# Interface mutations in a minibinder designed against ribosome-recycling factor

The starting design was a 63-residue minibinder that laid its second and third helices against a helical face of ribosome-recycling factor from Deinococci. All structures and binding outcomes described here were predicted by computer, and none was measured.

Target sequence: MKAVLDEARTRMQKSLEAFENNIAAVRTGRANPAILNRIQVNYYGAQTPLNQLATVSSPDARTLVITPFDKSVAKDIEKAIRESDLGFNPNNRGDSLFISVPPLNDERRRALVKQVKTMAEEARVAVRNVRRDANEELKEMRKENLLTDDELRQGENDVQRLTDEFVGQIDKRVKSKEEDIMAV

Starting binder sequence: GRFAEQIEKMKKALEAGNEEGYRQLQIEFLEMVEEDDDDPEDDEEKFEFFRLFREFERRYLNR

Computed backbone of the complex, before any changes:
């Protein structure tokens, strides 16, 4: 029974981490280098994370600066950013790429909130699928007489508490992100 | 179930590369989710919807 709960926690943690990575890429009203963390650049035929090919900084609230370690990859970096769904238009100034992060209007904010809410529901579904799998395993153990009826109930209650913990973390993180998007 | 129509519409949008349909389906899906219906059968359909939704992004939006 402990092994079932430990595996469920591990899988739920992975779902939460995937969710946190996804929402970090969703912009707010401020320039943040983290928004580019998920950019993959085609570097000599291999998909390579941007942070391995460049320094990303934010000298002010509305500017991102990307300084490639090797100037020969600047066009590939530029292409990767243009092809992303971030709406950025990098300006290549030879040594660095500059992104002016436009202010969000209300329409754009509402669209970003929809993206965040979609990501959150996907994560909640993933967490609840882990709950379902764990409960099915506990019921199978009951059928094999490895658990009593009381132990099955306690296990299902423990799985539910674990589920509530991770769903609560998703809810808190999405609410915080929505507030950041809607703030001026 | 409750999301069966949305799944069929998403399949059609995916086959056609219909980006406007994809965006409208996201809006409709979120409105249905915000009605706060936590039915476990809904989770199986939501999972299938997300599978198709992400496949659209992979094929047509380079995500």
């Amino acid at each position: 029974m402990k092994a079932v709960l430990d595996e469920a926690r591990t899988r739920m943690q992975k779902s939460l981490e995937a969710f946190e990575n996804n929402i970090a890429a969703v912009r707010t009203g401020r320039a943040n280098p983290a928004i580019l963390n998920r950019i993959q650049v085609n570097y000599y035929g291999a998909q390579t994370p941007l942070n391995q090919l460049a320094t990303v900084s934010s000298p002010d609230a509305r500017t991102l600066v990307i300084t490639p370690f090797d100037k020969s990859v600047a066009k590939d970096i530029e292409k990767a950013i243009r092809e992303s769904d971030l709406g950025f238009n990098p300006n290549n100034r030879g040594d660095s790429l500059f992104i002016s992060v436009p202010p969000l209007n209300d329409e754009r904010r509402r669209a970003l909130v929809k993206q965040v809410k979609t990501m959150a529901e996907e994560a909640r579904v993933a967490v609840r699928n882990v709950r379902r799998d764990a409960n099915e395993e506990l019921k199978e153990m009951r059928k094999e007489n490895l658990l009593t009826d009381d132990e099955l109930r306690q296990g299902e209650n423990d799985v539910q508490r674990l589920t509530d913990e991770f769903v609560g973390q998703i809810d808190k993180r999405v609410k915080s992100k929505e507030e950041d998007i809607m703030a001026v | 179930g409750r999301f069966a129509e949305q799944i069929e519409k998403m399949k059609k949008a995916l086959e056609a590369g219909n980006e406007e349909g994809y965006r409208q389906l996201q809006i409709e899906f979120l409105e249905m989710v915000e009605e706060d219906d936590d039915d476990p059968e809904d989770d199986e359909e939501k999972f299938e919807f997300f599978r198709l939704f992400r496949e659209f992004e992979r094929r047509y939006l380079n995500r």

Residues numbered above 63 belong to the target. On binder helix 2, Gln26, Ile27, Phe29, Leu30, Val33 and Glu34 met the target between Lys114 and Glu121. On helix 3, Phe50 and Phe53 lay against the target's Thr118, while Lys46 and Arg54 formed salt bridges with its Glu121 and Glu122. The binder's acidic Asp38, Asp43 and Glu44 paired with the target's Arg128 or Arg132.

Each step mutated the parent sequence, meaning the best binder up to that point, and was compared with it.

## Step 1: glutamine in place of Ile27

Ile27, on helix 2, rested against the target's Lys114. Next to the parent sequence, the glutamine variant was predicted to bind far worse and was discarded. Gln27 hydrogen-bonded to Lys114, but an exposed polar bond competes with water and probably could not replace nonpolar contact with the lysine's hydrocarbon stem.

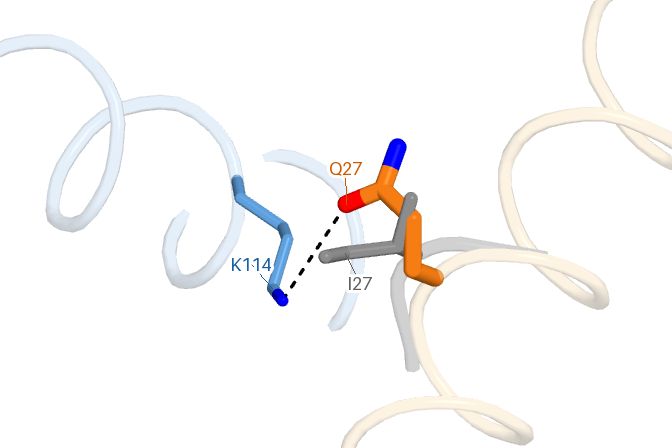
Glutamine (orange) in place of Ile27 (gray), beside the target's Lys114 (blue). Dashes in these pictures mark polar contacts in a single prediction; the text goes by what most predictions agree on, which may be fewer bonds.

## Step 2: glutamate in place of Val33

Val33, further along helix 2, touched the target's Glu121. Predicted affinity following the mutation turned out lower, and valine stayed. Glu33 gained a salt bridge with the target's Arg124 but also brought negative charge close to Glu121, and the repulsion may have outweighed the gain.

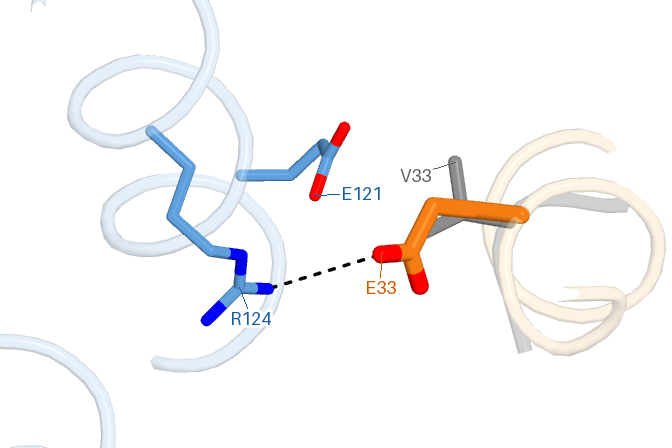
Glutamate in place of Val33, with the target's Glu121 and Arg124.

## Step 3: phenylalanine in place of Arg54

Arg54, on helix 3, formed a salt bridge with the target's Glu122. The variant's computed affinity decreased sharply, so arginine was retained. No reliable binding arrangement emerged. Phenylalanine cannot balance a carboxylate, which suggested that the lost charge pair mattered.

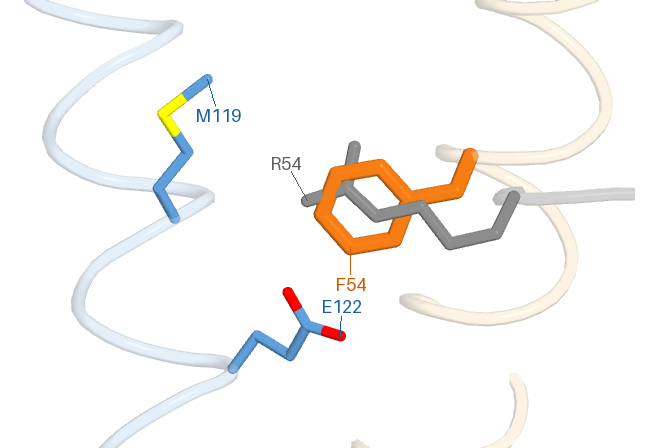
Phenylalanine in place of Arg54, with the target's Met119 and Glu122.

## Step 4: tryptophan in place of Asp43, tyrosine in place of Phe50 and of Arg63

Asp43 paired with the target's Arg128 and lay near Val125 and Glu121. Phe50 covered Thr118, Glu121 and Glu122, and the terminal Arg63 touched Asp85. The variant's modelled grip loosened greatly, and it was dropped. Its position on the target was uncertain. A lost salt bridge or added aromatic bulk could have been responsible, but the effects could not be separated.

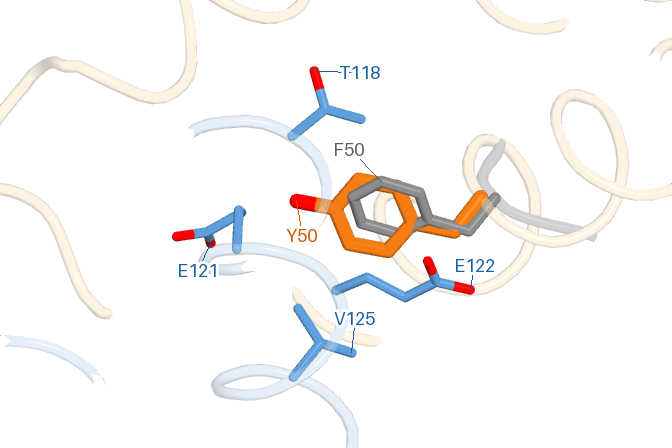
Tyrosine in place of Phe50, with the variant laid onto the parent's pose near the target's Thr118, Glu121, Glu122 and Val125.

## Step 5: lysine in place of Glu34 and of Glu44, tyrosine in place of Phe50

Glu34 and Glu44 formed salt bridges with the target's Lys117 and Arg132, with Phe50 lying over the central patch. The mutations left a much weaker predicted binder, which was rejected. No trustworthy complex was obtained. Both lysines put positive charge where the target was already positive, a plausible cause, although the tyrosine may have contributed.

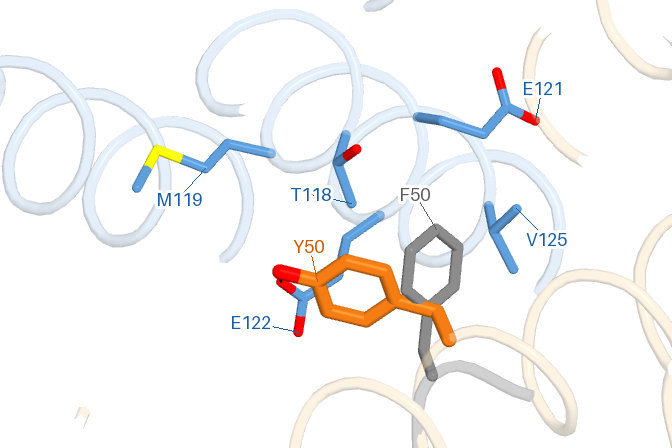
Tyrosine in place of Phe50, with the target's Thr118, Met119, Glu121, Glu122 and Val125.

## Step 6: glutamate in place of Lys46

Lys46, on helix 3, lay across the target's Val125 and Glu121, forming a salt bridge with the latter despite the nearby positive Arg128. Compared with the parent sequence, the variant was expected to bind far worse, and lysine stayed. It could not be placed with confidence. The charge reversal probably turned attraction to Glu121 into repulsion, for which Arg128 did not compensate.

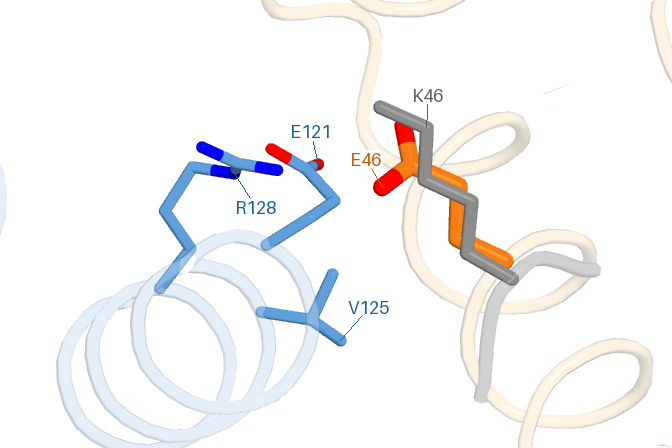
Glutamate in place of Lys46, with the target's Glu121, Val125 and Arg128.

## Step 7: arginine in place of Gln26, phenylalanine in place of Leu30, leucine in place of Arg54

Gln26 hydrogen-bonded to the target's Thr118, Leu30 sat against Lys114, Lys117 and Thr118, and Arg54 paired with Glu122. Computed affinity turned out far lower, and none of the mutations was kept. The binding geometry was unresolved. Removing the Arg54 charge might have sufficed, as in step 3, but crowding or added positive charge near the target's lysines was also possible.

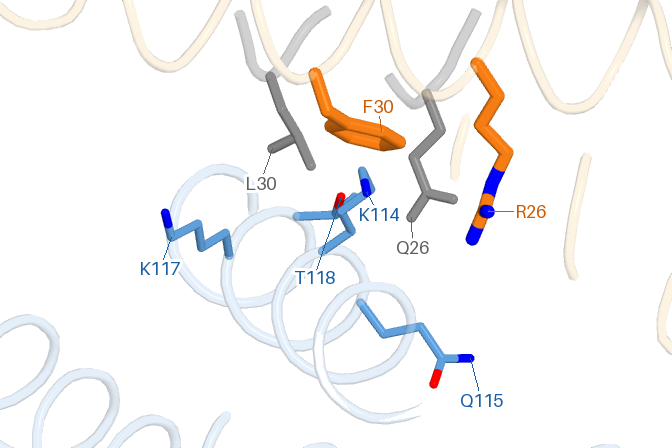
Phenylalanine in place of Leu30 and arginine in place of Gln26, with the variant laid onto the parent's pose near the target's Lys114, Gln115, Lys117 and Thr118.

## Step 8: tryptophan in place of Ile27

Ile27 had the target's Lys114 as its only partner. The variant's predicted affinity decreased, though less than with glutamine, and isoleucine remained. Trp27 still leaned on Lys114 but reached nothing new. The position appeared to prefer a nonpolar side chain of moderate size.

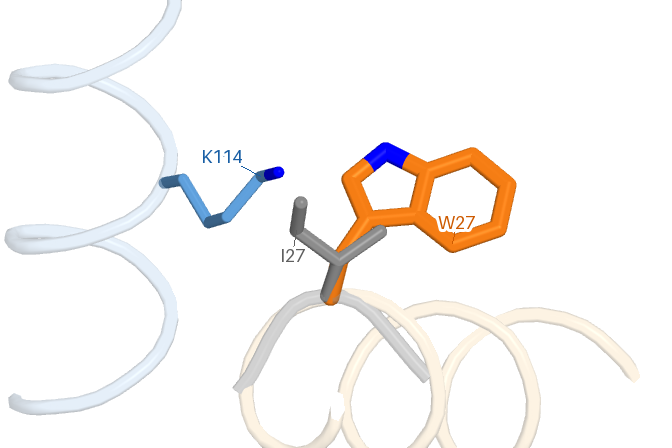
Tryptophan in place of Ile27, beside the target's Lys114.

## Step 9: serine in place of Ile27, glutamate in place of Lys46, alanine in place of Leu61

Ile27 touched the target's Lys114, Lys46 paired with Glu121, and Leu61, in the tail, had no lasting partner. The modelled grip loosened markedly, and the variant was set aside. No dependable complex emerged. Glu46 alone had been very damaging, so little could be concluded about the other two mutations.

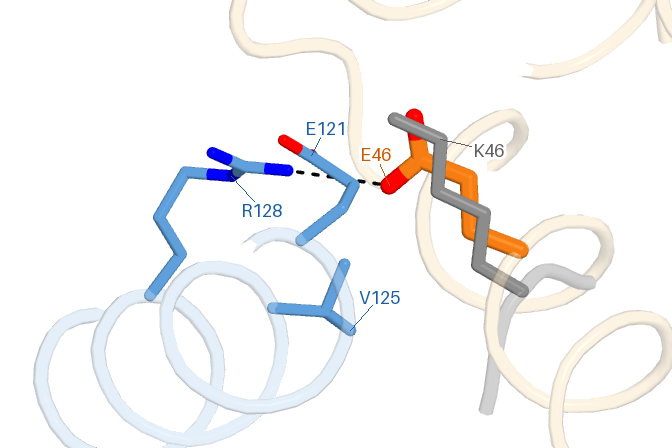
Glutamate in place of Lys46, shown with the target's Glu121, Val125 and Arg128.

## Step 10: isoleucine in place of Phe50

The Phe50 ring spanned the target's Thr118, Glu121 and Glu122. The mutation left a stronger predicted binder, which became the parent sequence. Ile50 settled against Glu122, with fewer partners than the ring had. The contacts alone did not explain the gain, though a smaller side chain may have let the helices seat more comfortably.

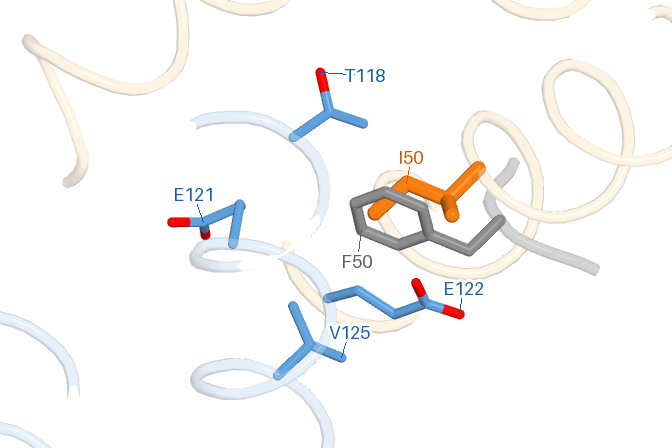
Isoleucine in place of Phe50, with the target's Thr118, Glu121, Glu122 and Val125.

## Step 11: lysine in place of Gln6

Gln6, on helix 1, made no sustained contact with the target. Next to the new parent sequence, the variant was predicted to bind worse and was not kept. Lys6 also stayed clear of the target, yet Gln26 lost a hydrogen bond to the Lys114 backbone and Phe53 left Thr118. The effect seemed indirect, and its cause was unclear.

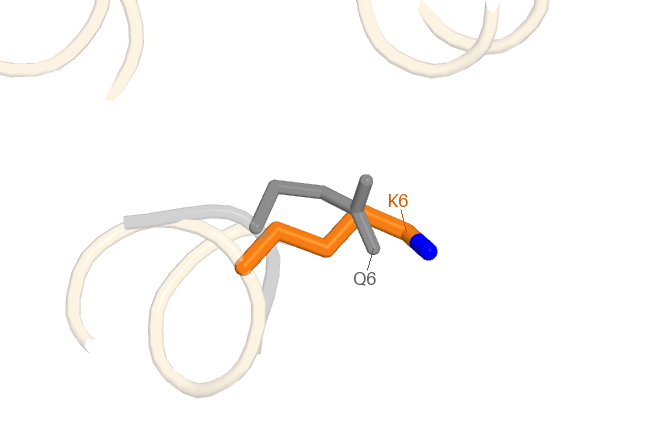
Lysine in place of Gln6, with no target residue close enough to draw.

## Step 12: alanine in place of Lys12 and of Val33, leucine in place of Phe47

Lys12, on helix 1, lay away from the interface, Val33 touched the target's Glu121, and Phe47, on helix 3, only grazed Val125. Predicted affinity turned out higher, and all three mutations entered the parent sequence.

Ala12 remained out of contact, Ala33 still met Glu121, and Leu47 nestled against Glu122 and Val125. The target's Arg132 gained salt bridges with Asp38 and Asp43 and a contact with Pro40. Asp43 kept its Arg128 salt bridge but no longer pressed against that residue, and Phe53 left Thr118. Smaller side chains may have allowed a better fit, but no single mutation could be credited.

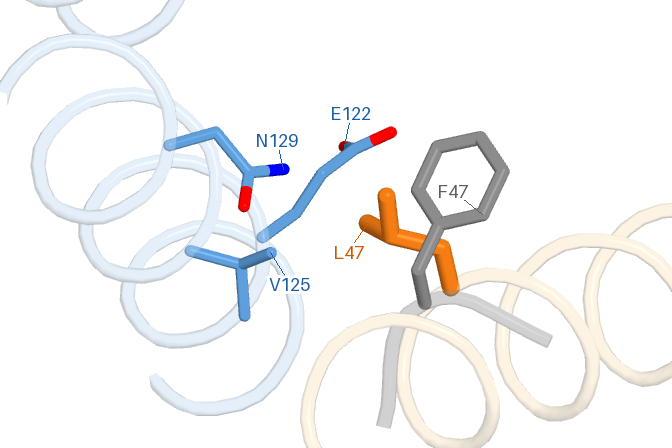
Leucine in place of Phe47, with the target's Glu122, Val125 and Asn129.

## Step 13: lysine in place of Arg23

Arg23, on helix 2, had no regular partner on the target. The variant's computed affinity was roughly maintained, and the parent sequence stood. Lys23 kept the positive charge and likewise stayed off the interface, which probably explained the tolerance.

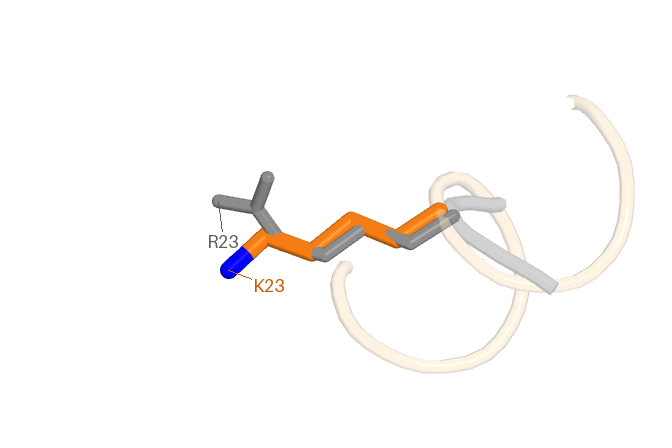
Lysine in place of Arg23, with no target residue near enough to show.

## Step 14: lysine in place of Arg2 and of Arg23, isoleucine in place of Leu61

None of these residues, two of them near the chain ends, touched the target consistently. The modelled grip neither tightened nor loosened appreciably, and the mutations were not adopted. The replacements made no lasting contacts either, and each preserved the original chemistry.

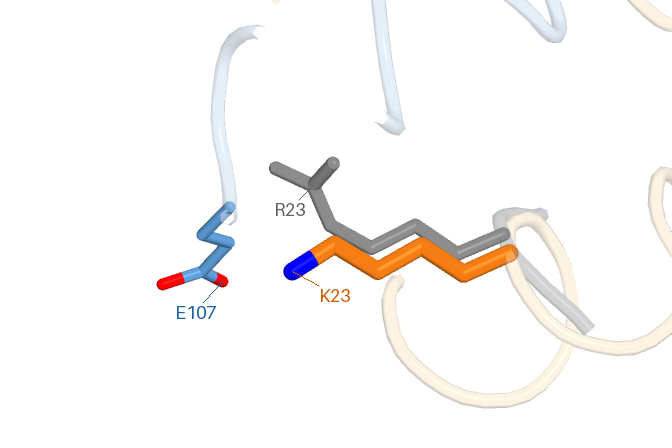
Lysine in place of Arg23, with the target's Glu107.

## Step 15: tryptophan in place of Leu47

Leu47 lay against the target's Glu122 and Val125. The mutation left a weaker predicted binder, so leucine stayed. Trp47 kept both contacts and reached Ala126, while Asp43 again pressed on Arg128 and Phe53 returned to Thr118. However, Asp38 lost its salt bridge with Arg132 and Ile50 lost a contact with Thr118. The large ring may have nudged the binder into a less favorable position.

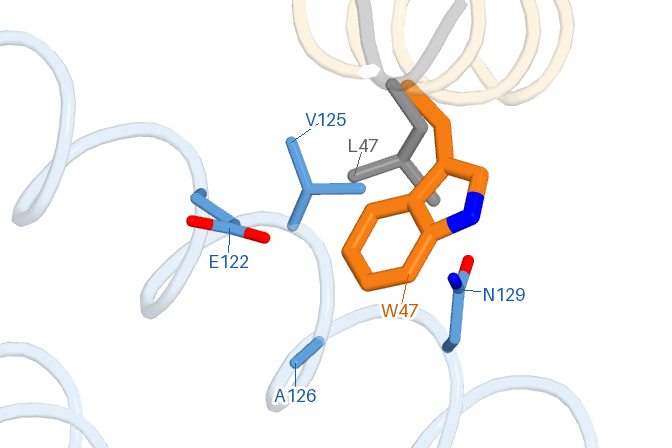
Tryptophan in place of Leu47, with the target's Glu122, Val125, Ala126 and Asn129.

## Step 16: tyrosine in place of Phe29, proline in place of Leu47, methionine in place of Ile50

Phe29 touched the target's Glu121, Leu47 met Glu122 and Val125, and Ile50 met Thr118 and Glu122. Against the parent sequence, the variant was expected to bind far worse and was discarded. Its placement was unreliable. Proline interrupts helical hydrogen bonding and was the likeliest cause, although it was not tested alone.

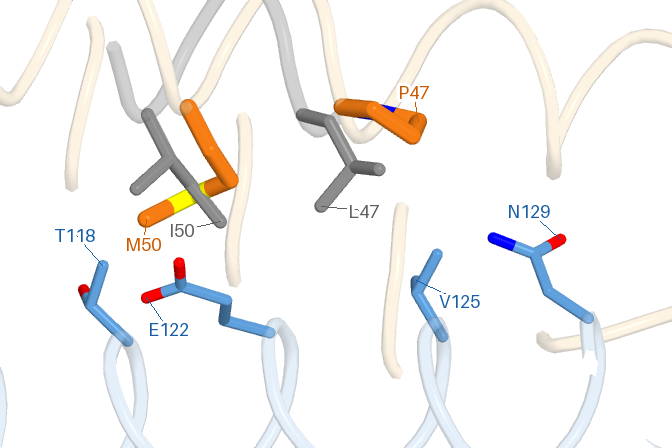
Methionine in place of Ile50 and proline in place of Leu47, with the target's Thr118, Glu122, Val125 and Asn129.

## Step 17: aspartate in place of Arg58

Arg58, late in helix 3, made no persistent target contact. Predicted affinity turned out essentially unchanged, and arginine was retained. Asp58 found no partner either, which likely explained why charge reversal mattered so much less here than at Lys46.

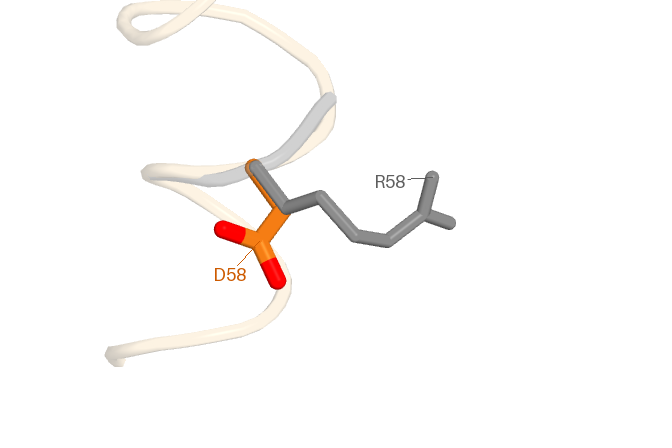
Aspartate in place of Arg58, with no target residue within drawing range.

## Step 18: leucine in place of Phe29, glutamate in place of Asp43, methionine in place of Arg54

Phe29 rested on the target's Glu121, Asp43 bridged Arg128 and Arg132 beside Val125, and Arg54 paired with Glu122. The variant's computed affinity decreased, and the parent sequence stood.

Leu29 only brushed Thr118, Glu43 kept the Arg128 bridge but lost Arg132, and Met54 scarcely reached Glu122. Asp38 gained a backbone hydrogen bond with Arg132 and Ile50 reached Glu121, but the Gln26–Lys114 hydrogen bond, Asp36–Arg128 salt bridge and Lys46–Val125 contact disappeared. The lost charge pairs offered a plausible explanation, without singling out one mutation.

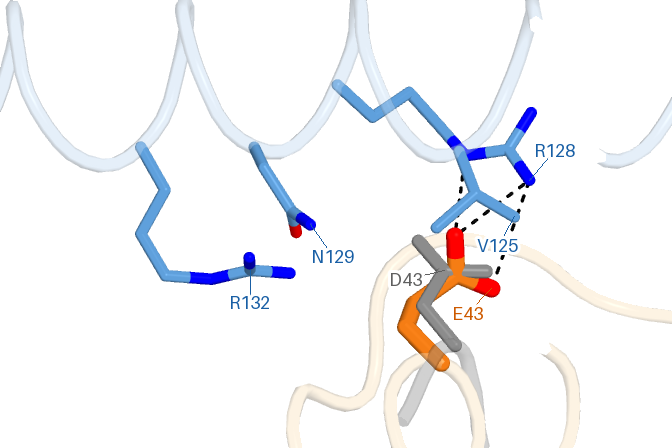
Glutamate in place of Asp43, with the target's Val125, Arg128, Asn129 and Arg132.

## The final design and the target's preferences

The best design came from step 12 and carried Ala12, Ala33, Leu47 and Ile50. It was predicted to bind far better than the starting design, through a confidently modelled interface.

Final binder sequence: GRFAEQIEKMKAALEAGNEEGYRQLQIEFLEMAEEDDDDPEDDEEKLEFIRLFREFERRYLNR

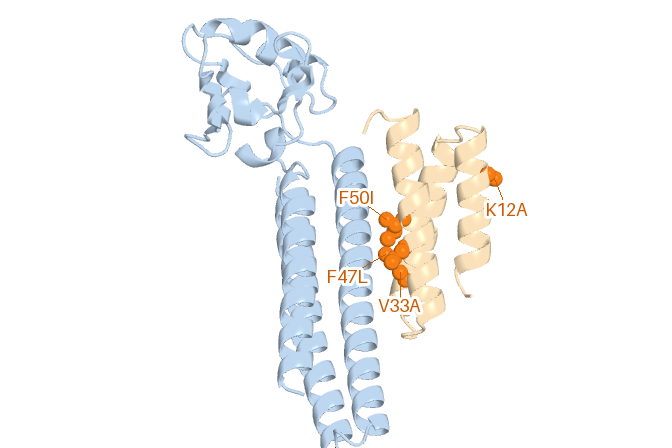
The final complex, with the target in pale blue, the binder in pale orange and side chains that differ from the start as orange spheres.

The predictions favored moderately sized nonpolar side chains along the target helix: Ile27 and Leu30 at Lys114, Ile50 at Thr118 and Glu122, and Leu47 at Glu122 and Val125. The binder's Phe29 and small Ala33 flanked the target's Glu121, while Gln26 hydrogen-bonded to Thr118 and the Lys114 backbone. Evidence for positions 26, 29 and 30 came only from contacts and combined mutations.

The predictions also favored matched charges. The binder's Lys46 and Arg54 supplied positive partners for the target's Glu121 and Glu122, while Asp36, Asp38 and Asp43 faced its cluster of Arg128, Arg131 and Arg132.

They argued against glutamine or tryptophan at binder position 27, large aromatic rings at 47 and 50, acids at 33 or 46 beside the target's Glu121, and removal of the Arg54 charge. Changes away from the interface were mostly tolerated, with lysine in place of Gln6 the exception.